# Side-chain swaps in an antibody Fv against a Thalassotalea SRPBCC domain-containing protein

The target was an SRPBCC domain-containing protein from Thalassotalea.

Target sequence: MEQSFTSSFCIAAKPASIYSALTLDICKWWTENATCACKIGDLLSVHFENNTHWVMTVAEATPCHSLVWHVTEAFHDLTSLAQKDEWLGTNIIWQLEEQKNATKVTVTHNGLVPSLYCYQVCQSGWQHYLASLQAYLESGQGNPYH

Starting Fv, numbered sequentially along each chain: VH: EVQLVESGGGLVQPGKSLKLSCEASGFDFSRKLMHWVRQAPGRGLESVAYIRTGGIRTKYADAVKGRFTVSRDNAKNLLFLQMNILKSEDTAMYYCARDQPKQAYWGQGTMVTVSS VL: DIQMTQSPSSLPASLGDRVTINCQASQDVYRILNWYQQKPGKAPKLLIYYAKILADGVPSRFSGSGSGRDSSFTISSLESEDIGSYYCQQFPNLSVTFGPGTKLEIK

In silico complex, binder last:
């Protein structure tokens, strides 16, 4: 069985600050063309170059502890991709675990597996924007897509 | 207003073929996962086939693999189910469905009866 | 694929009763789960999405809950129009499966 993309790292911030970045400040670390959501059933969206965009619905929310996004719309506008909707129906699972002077953040993109056409591009994208999230929370300056 | 209208059901002999159609309106069909669900008389709901927005990736129930083919025409807002080598156990009401939690929507169904 | 179970398979109950139907998945469904009501001869009707949110026009006597692999559906006070079959349905990773259903009958 293929393993879904997962990344685990520590951010020098409190769980509440990280949770706020995931629910209120997506435009500061992921893409400036974004909408945010915090309540179960609400939509958040992220838009990139051309028609590339994803819409997620908040499926689970436990403030300062965990957050689940269910991808309900997906279009990855790269001509090299035979399938442009591969995030559709996948889940992005955030888990926050407070530690001594940091918070351990684990993100699992359940359904983003190596056999997908978009895996390598999306793995690189996640690594870039998770670094942006950490930079935003630790220095106040992220590197979102403009 | 969202509508899903199935057609193409009927009485057919075992071993024969039938093609179901579903016409969608009231939403952006090209951006939605679509699903065929069936229900044999007196039985529960069974997932038959689903198809992604691009029409390339599909999934089938084991009972219909190799016999049924799901396809879509996004320009015409049509979903299809080609049913080959029909068996009596394929007798069911066949529903066209839009496959999302909040926006789940079902057509009224079309009845397929497979008997001599 | 995720296997779904649902209990009970048949539920006789009296008007005004509180009734609960349970659904269990073989793995975590992250509350990405719907509940449907199906009347005889009709297509299923969406009642609950994301395990606990009422669909538009659904009476407040219906409710849902769930976490992890376990979800439940409750009618707080059974009414005569609530007879029918009830199904849970999950949506993880583009794999869609239904629970086997619960037939709710009023005595």
């Amino acid at each position: 069985m293929e393993q879904s993309f997962t990344s685990s790292f520590c951010i020098a911030a409190k769980p509440a600050s990280i949770y706020s970045a995931l629910t209120l400040d997506i435009c500061k670390w992921w893409t400036e063309n974004a909408t945010c959501a915090c309540k179960i059933g609400d939509l958040l969206s992220v838009h990139f170059e051309n028609n590339t965009h994803w819409v997620m619905t908040v499926a689970e929310a436990t403030p300062c502890h965990s957050l689940v996004w269910h991808v309900t719309e997906a279009f990855h506008d790269l001509t090299s991709l035979a399938q442009k909707d591969e995030w559709l129906g996948t889940n992005i699972i955030w888990q926050l675990e407070e530690q001594k002077n940091a918070t351990k953040v684990t993100v699992t993109h359940n359904g983003l597996v190596p056999s997908l056409y978009c895996y390598q591009v999306c793995q690189s994208g996640w690594q870039h924007y998770l670094a942006s999230l950490q930079a935003y929370l630790e220095s106040g300056q992220g590197n979102p897509y403009h | 207003e969202v509508q899903l209208v199935e057609s193409g059901g009927g009485l057919v002999q075992p071993g024969k073929s039938l093609k179901l159609s579903c016409e969608a309106s009231g939403f952006d069909f090209s951006r939605k996962l679509m699903h065929w669900v069936r229900q044999a008389p007196g039985r529960g709901l069974e997932s038959v086939a689903y198809i992604r927005t691009g029409g390339i990736r599909t999934k089938y129930a084991d009972a219909v693999k190799g016999r049924f083919t799901v396809s879509r025409d996004n320009a015409k807002n049509l979903l299809f189910l080609q049913m080959n080598i029909l068996k009596s156990e394929d007798t069911a009401m066949y529903y066209c469905a839009r496959d999302q939690p909040k926006q789940a929507y079902w057509g009224q169904g079309t009845m397929v009866t497979v008997s001599s | 694929d995720i296997q779904m179970t649902q209990s009970p398979s048949s539920l006789p109950a009296s008007l005004g009763d509180r009734v609960t139907i349970n659904c269990q998945a073989s793995q975590d469904v992250y509350r990405i789960l719907n509940w449907y009501q199906q009347k005889p001869g009709k297509a299923p009707k969406l009642l609950i999405y994301y395990a606990k949110i009422l669909a538009d026009g659904v009476p407040s006597r219906f409710s849902g809950s769930g976490s992890g692999r376990d979800s439940s559906f409750t009618i707080s006070s059974l009414e005569s129009e609530d007879i029918g079959s009830y199904y849970c349905q999950q949506f993880p990773n583009l794999s869609v499966t239904f629970g086997p259903g619960t037939k709710l009958e009023i005595k």

All structures and binding effects described here are computed predictions that experiments would have to confirm.

## Hydrophobic contacts at target Leu88 and Ile40

The first variant made the heavy-chain swap Leu33Phe in CDR-H1, where the leucine rested against target Leu88. Relative to the starting design, which served as the baseline, the swap was predicted to be highly detrimental to binding. No reliable complex emerged, possibly because the rigid ring needed more room than the leucine.

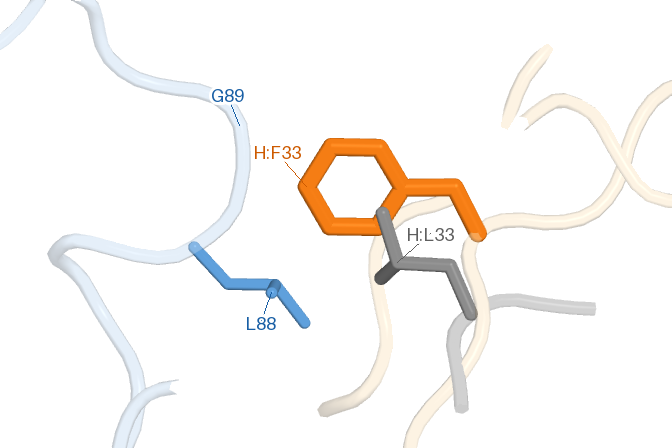
Heavy-chain Leu33Phe near target Leu88 and Gly89, with the old side chain in gray, the new one in orange and target residues in blue. These views use one predicted model apiece and draw its polar contacts as dashes; only those that persist from model to model count as bonds in the text.

Light-chain Ile53Phe replaced a CDR-L2 residue that lay against target Ile40. In simulations of the complex, this variant was predicted to bind far less favorably than the baseline. Its placement on the target was uncertain. Both side chains are hydrophobic, so size or shape was the probable difficulty.

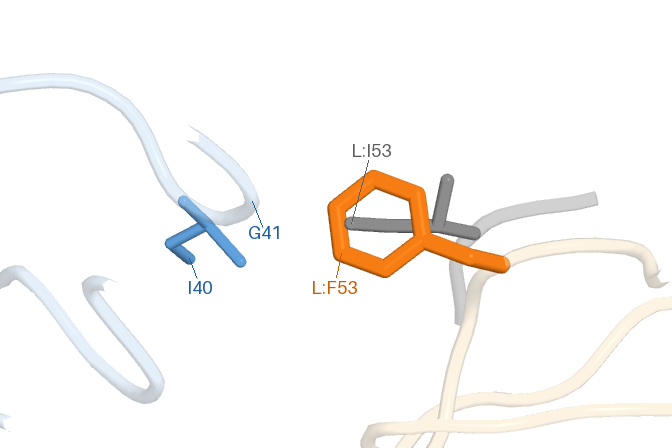
Light-chain Ile53Phe beside target Ile40 and Gly41.

## The target's strands and the flanking heavy-chain contacts

Heavy-chain Ile56Asn/light-chain Arg31Tyr altered residues that touched target Gln83 and Glu60, respectively. The variant was predicted to be a much weaker binder than the baseline and had no dependable binding geometry. Reduced hydrophobic packing at Gln83 or a bulky ring near Glu60 could have been responsible.

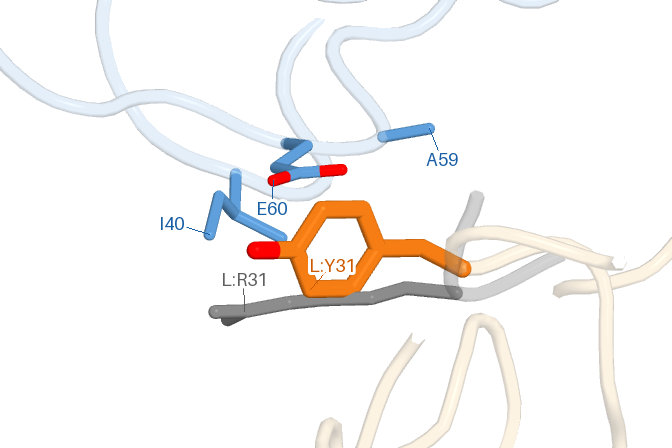
Light-chain Arg31Tyr, laid onto the earlier design's pose, with target Ile40, Ala59 and Glu60.

In light-chain Tyr50Leu/Phe91His, the original tyrosine covered target Thr57, Ala59 and His70 and hydrogen-bonded to His70, while the phenylalanine only grazed His70 and Gly89. The pair was expected to harm binding severely relative to the baseline, and its contacts could not be assigned. Leucine lacks both the broad ring and the hydroxyl of tyrosine, a plausible cause, although the histidine may have contributed.

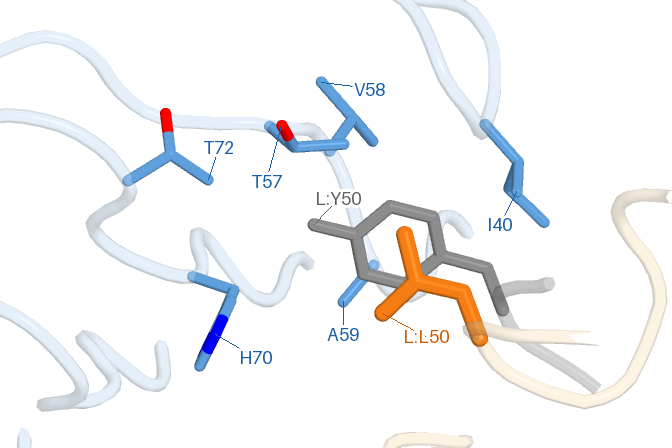
Light-chain Tyr50Leu facing target Thr57, Ala59 and His70.

Heavy-chain Arg31Lys/light-chain Ile53Gln changed an arginine that skimmed target Phe75 and Leu88, along with the isoleucine on Ile40. The modelled variant bound about as favorably as the baseline and was not adopted. The lysine formed a salt bridge with target Glu73, and the glutamine still leaned on Ile40. Elsewhere, heavy-chain Lys102 gained a hydrogen bond to the target Gly41 backbone, while light-chain Tyr50 lost its bond to His70. These gains and losses may have cancelled.

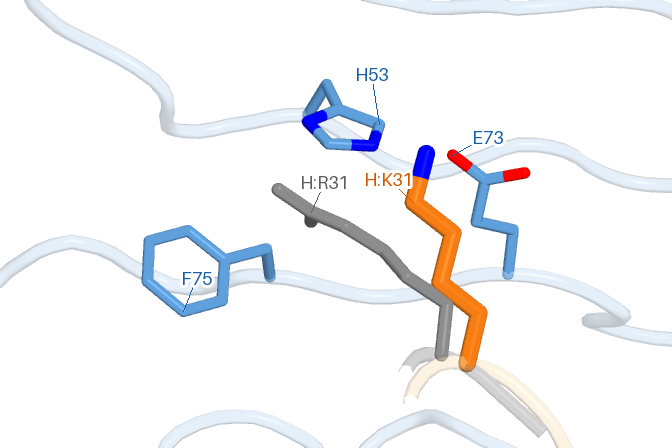
Heavy-chain Arg31Lys with target His53, Glu73 and Phe75.

Light-chain Tyr30Ile removed a CDR-L1 ring that lay across target Val68 and Ile93. As a variant of the baseline, it was computed to be a far weaker binder, with no trustworthy pose. Hydrophobicity alone appeared insufficient, perhaps because the shorter, branched isoleucine could not span the same patch.

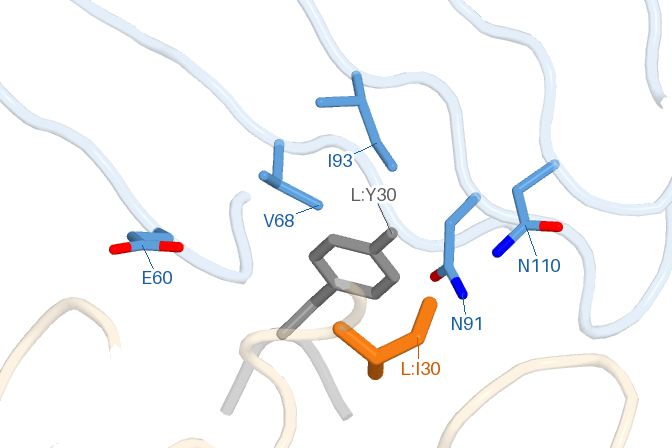
Light-chain Tyr30Ile among target Glu60, Val68, Asn91 and Ile93.

Light-chain Ile32Leu/Pro92Leu exchanged an isoleucine contacting target Ala59, His70 and Asn91 and a CDR-L3 proline that scarcely reached Gly89 and Asn91. The pair was predicted to benefit binding and became the new baseline.

Light-chain Leu32 now sat against target Val68 and Asn91. Light-chain Leu92 packed against target Asn110 and used its backbone to hydrogen-bond with Asn91 and Asn110, while light-chain Tyr30 gained contact with Glu60. In exchange, heavy-chain Ile56 left target Gln83, and hydrogen bonds were lost from heavy-chain Arg52 to the Asp85 backbone and from light-chain Tyr50 to His70. Replacing proline frees a backbone NH and relaxes a loop, which may have helped, but neither swap was tested alone.

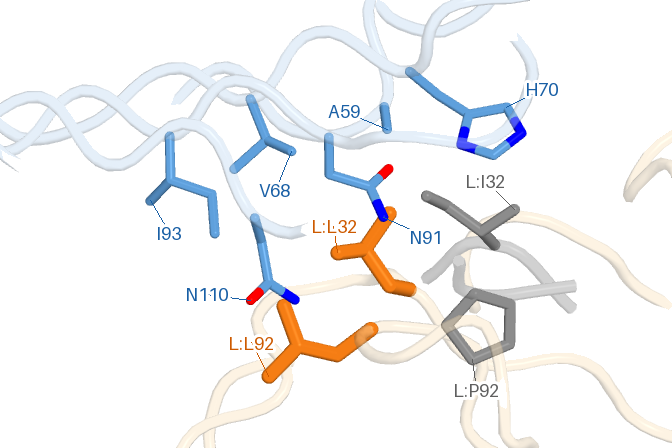
Light-chain Ile32Leu/Pro92Leu with target Ala59, Val68, His70, Asn91 and Asn110.

## The Ile40 loop and other outer contacts

On this baseline, light-chain Ile53Leu reshaped the side chain touching target Ile40. In simulations the variant was predicted to bind more favorably, and the swap was carried forward. Leucine kept the same partner, so the contacts did not explain the gain. Moving the branch point away from the backbone may have eased the fit.

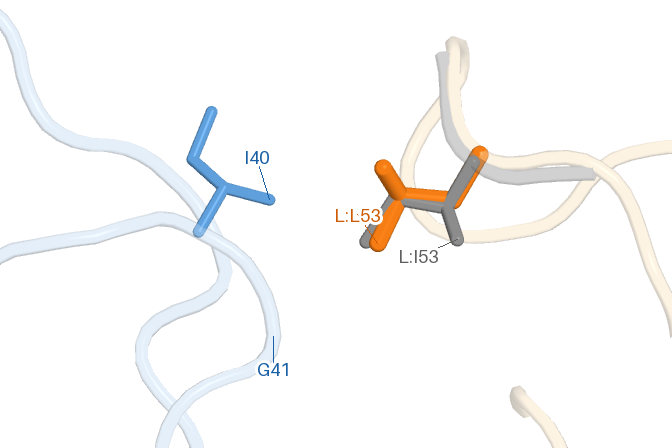
Light-chain Ile53Leu beside target Ile40 and Gly41.

Light-chain Lys52Phe/Leu53Trp placed aromatic rings where the lysine had brushed target Ile40 and the leucine had packed against it. This was a much weaker predicted binder than the baseline, and no convincing complex was obtained. Together with the earlier phenylalanine at position 53, it suggested limited room beside Ile40, though the swap at position 52 could also have mattered.

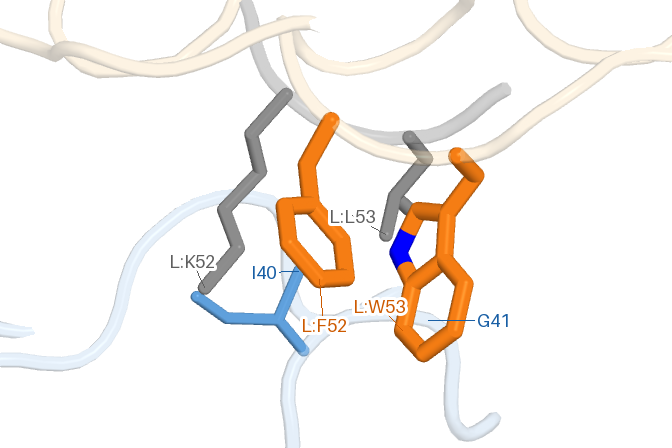
Light-chain Lys52Phe/Leu53Trp near target Ile40 and Gly41.

Heavy-chain Leu33Tyr/light-chain Tyr30Glu replaced the leucine on target Leu88 and the tyrosine on Val68 and Ile93. Relative to the baseline, the combination was likely to be strongly detrimental to modelled binding. The Fv could not be positioned reliably. Either swap was suspect, since one again put a ring at heavy-chain position 33 and the other offered a charge to a hydrophobic patch.

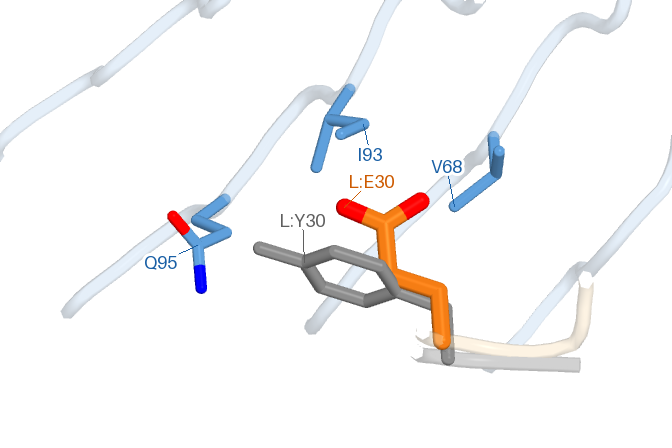
Light-chain Tyr30Glu, laid onto the earlier design's pose, with target Val68, Ile93 and Gln95.

Heavy-chain Gly54Arg/light-chain Leu53Arg changed a CDR-H2 glycine in marginal contact with target Gln83 and the leucine on Ile40. The variant was computed to bind far less favorably than the baseline, and its interface remained undefined. A long, charged side chain may have been hard to accommodate at either site.

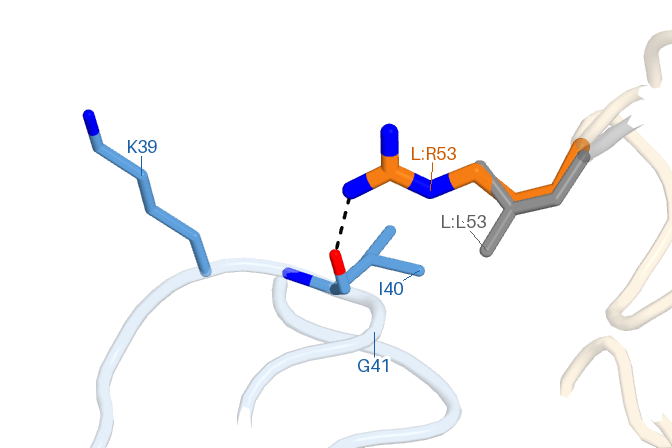
Light-chain Leu53Arg next to target Lys39, Ile40 and Gly41.

## The surface around target His70 and Glu60

Light-chain Leu32Phe enlarged the residue seated on target Val68 and Asn91. It was predicted to make a far weaker binder than the baseline and gave no well-defined pose. Because isoleucine and leucine had both been accommodated, the site seemed to suit a medium aliphatic side chain better than a ring.

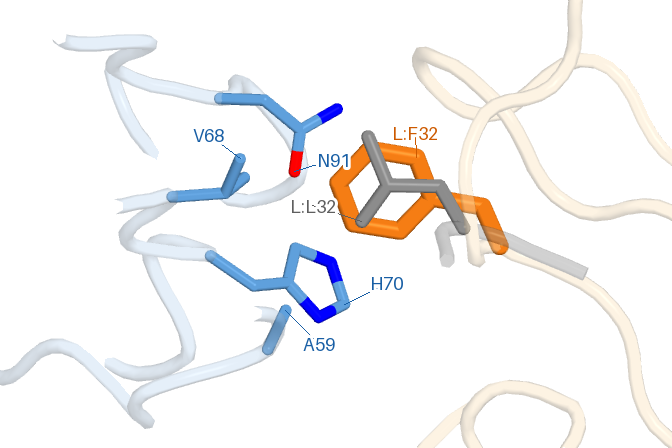
Light-chain Leu32Phe with target Ala59, Val68, His70 and Asn91.

Heavy-chain Pro101Arg replaced the CDR-H3 proline resting on target His70. The swap was expected to be very damaging to binding relative to the baseline. The arginine lay against target Thr57 instead, while light-chain Leu32 gained contact with Ala59 and light-chain Leu92 lost its packing against Asn110. The compact proline probably mattered both for covering His70 and for shaping its own loop.

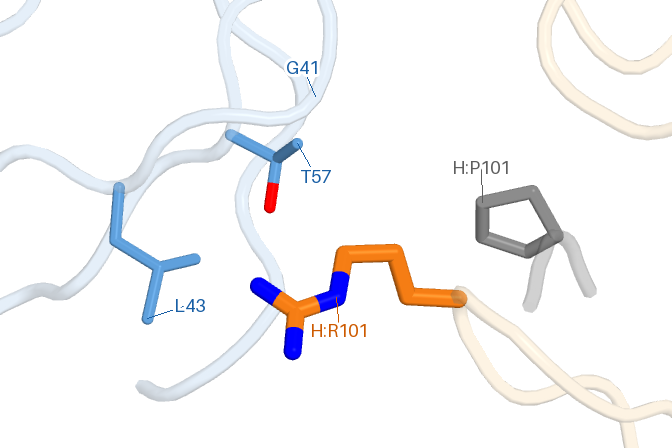
Heavy-chain Pro101Arg, with the old binder laid onto the new pose, near target Gly41, Leu43 and Thr57.

Heavy-chain Gly54Ala/light-chain Arg31Gly added a methyl group to the glycine grazing target Gln83 and removed the arginine side chain that met Ile40 and Glu60. In simulations this variant was predicted to bind more favorably than the baseline, which it replaced.

The alanine packed against target Gln83, whereas the new glycine only brushed Ala59 and Glu60. Light-chain Leu32 traded target Val68 for Ala59 and His70, light-chain Leu92 lost its backbone hydrogen bonds, and light-chain Asp28 came near the similarly charged target Glu60. Improved packing may have outweighed these apparent costs, but the gain could not be assigned to either swap.

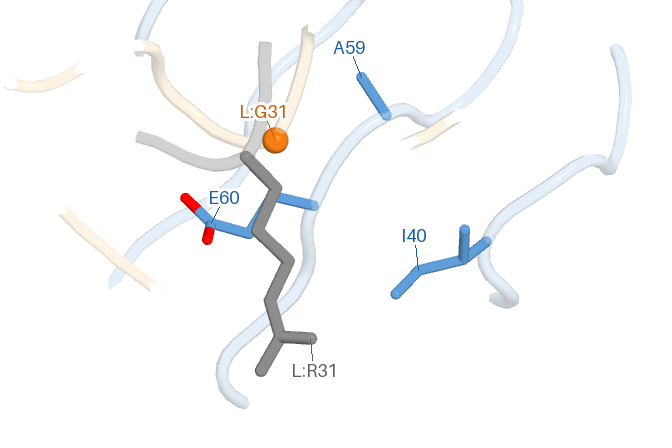
Light-chain Arg31Gly with target Ile40, Ala59 and Glu60.

## The CDR-L3 edge and the loop around target Asp85

Light-chain Leu92Ile altered a residue that by now made only faint contact with target Asn91 and Asn110. The variant was predicted to be about as effective a binder as the baseline, which was retained. Isoleucine touched the same residues just as lightly, which probably explains why branching mattered little.

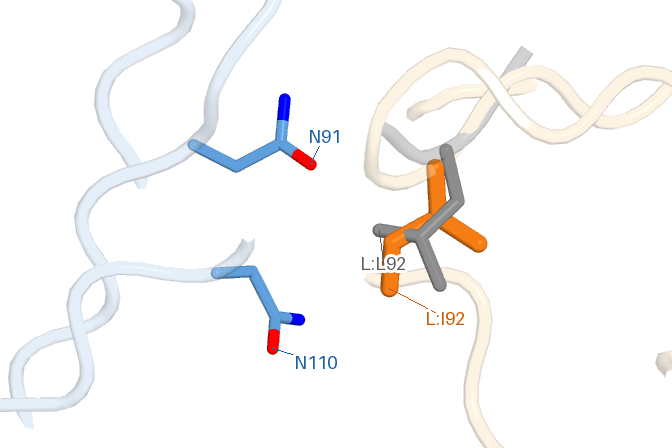
Light-chain Leu92Ile near target Asn91 and Asn110.

Light-chain Tyr50Arg/Leu94Tyr replaced the tyrosine over target Thr57, Ala59 and His70, whose hydrogen bond to His70 had returned, and the leucine on Gly89. The pair was computed to be highly detrimental to binding relative to the baseline, and no credible arrangement was found. Loss of the position 50 ring was again a plausible cause, although crowding at target Gly89 could not be excluded.

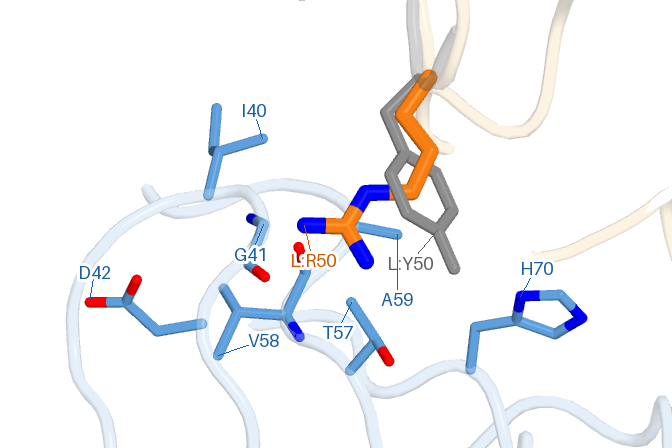
Light-chain Tyr50Arg, laid onto the earlier design's pose, with target Ile40, Thr57, Ala59 and His70.

Heavy-chain Thr53Lys/Arg57His modified CDR-H2. The threonine had packed against and hydrogen-bonded to target Asp85, while the arginine had formed a salt bridge with Glu86, bonded to the Ser115 backbone and rested on Leu116. In the modelled complex, the variant bound less favorably than the baseline and was set aside.

Heavy-chain Lys53 kept contact with target Asp85, bonding to it through its own backbone, and added a hydrogen bond to the Ala74 backbone. Heavy-chain His57 packed only against target Gln83. Light-chain Leu92 regained packing on target Asn110 and light-chain Asp28 was no longer close to Glu60, but light-chain Tyr50 and Asn93 lost their hydrogen bonds to target His70 and Asn91, respectively. The shorter, mostly neutral histidine probably could not stand in for arginine, though the lysine may have shared responsibility.

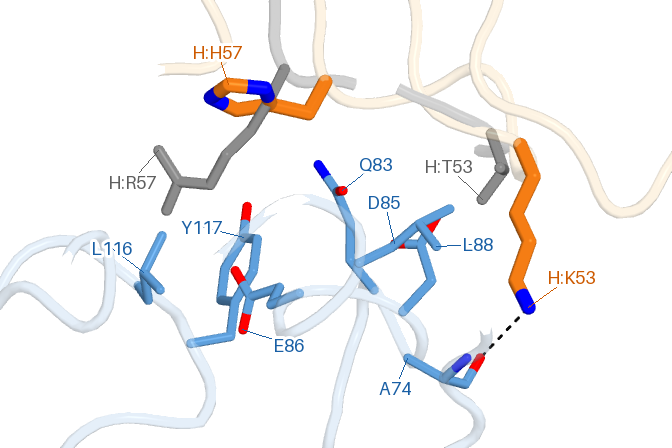
Heavy-chain Thr53Lys/Arg57His with target Ala74, Gln83, Asp85, Glu86 and Leu116.

## The interface as a whole

The best design combined heavy-chain Gly54Ala with light-chain Arg31Gly/Ile32Leu/Ile53Leu/Pro92Leu. It was predicted to bind far better than the starting Fv, and its interface was modelled with confidence.

Final sequence: VH: EVQLVESGGGLVQPGKSLKLSCEASGFDFSRKLMHWVRQAPGRGLESVAYIRTAGIRTKYADAVKGRFTVSRDNAKNLLFLQMNILKSEDTAMYYCARDQPKQAYWGQGTMVTVSS VL: DIQMTQSPSSLPASLGDRVTINCQASQDVYGLLNWYQQKPGKAPKLLIYYAKLLADGVPSRFSGSGSGRDSSFTISSLESEDIGSYYCQQFLNLSVTFGPGTKLEIK

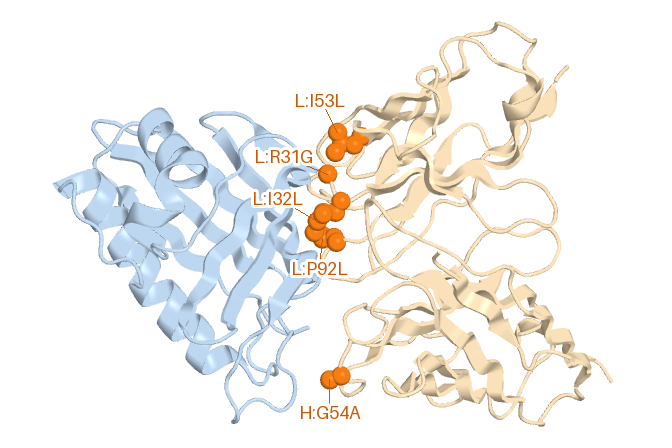
The whole final complex, with the target in pale blue, the binder in pale orange and side chains that differ from the start as orange spheres.

Over the target's strands, the predictions favored tyrosine at light-chain position 30 for Val68 and Ile93, a medium aliphatic residue at light-chain 32 for Ala59, His70 and Asn91, and proline at heavy-chain 101 for His70. They also favored keeping light-chain Tyr50 on His70, although it was only ever changed in paired swaps. Light-chain Phe91, Asn93 and Leu94 completed this surface.

At the target's loops, the predictions favored leucine at both light-chain 53 and heavy-chain 33, facing Ile40 and Leu88. The best design met the acidic Asp85 and Glu86 segment with hydrogen bonds from heavy-chain Arg52 and Thr53 and a salt bridge from heavy-chain Arg57. Paired swaps pointed to small residues at heavy-chain 54 and light-chain 31, while light-chain 92 accepted leucine or isoleucine.

The clearest thing to avoid was an aromatic ring in place of an aliphatic contact, which sharply lowered predicted binding at heavy-chain 33 and light-chain 32 and 53. Variants that put a charge in place of a nonpolar or aromatic contact also fared poorly.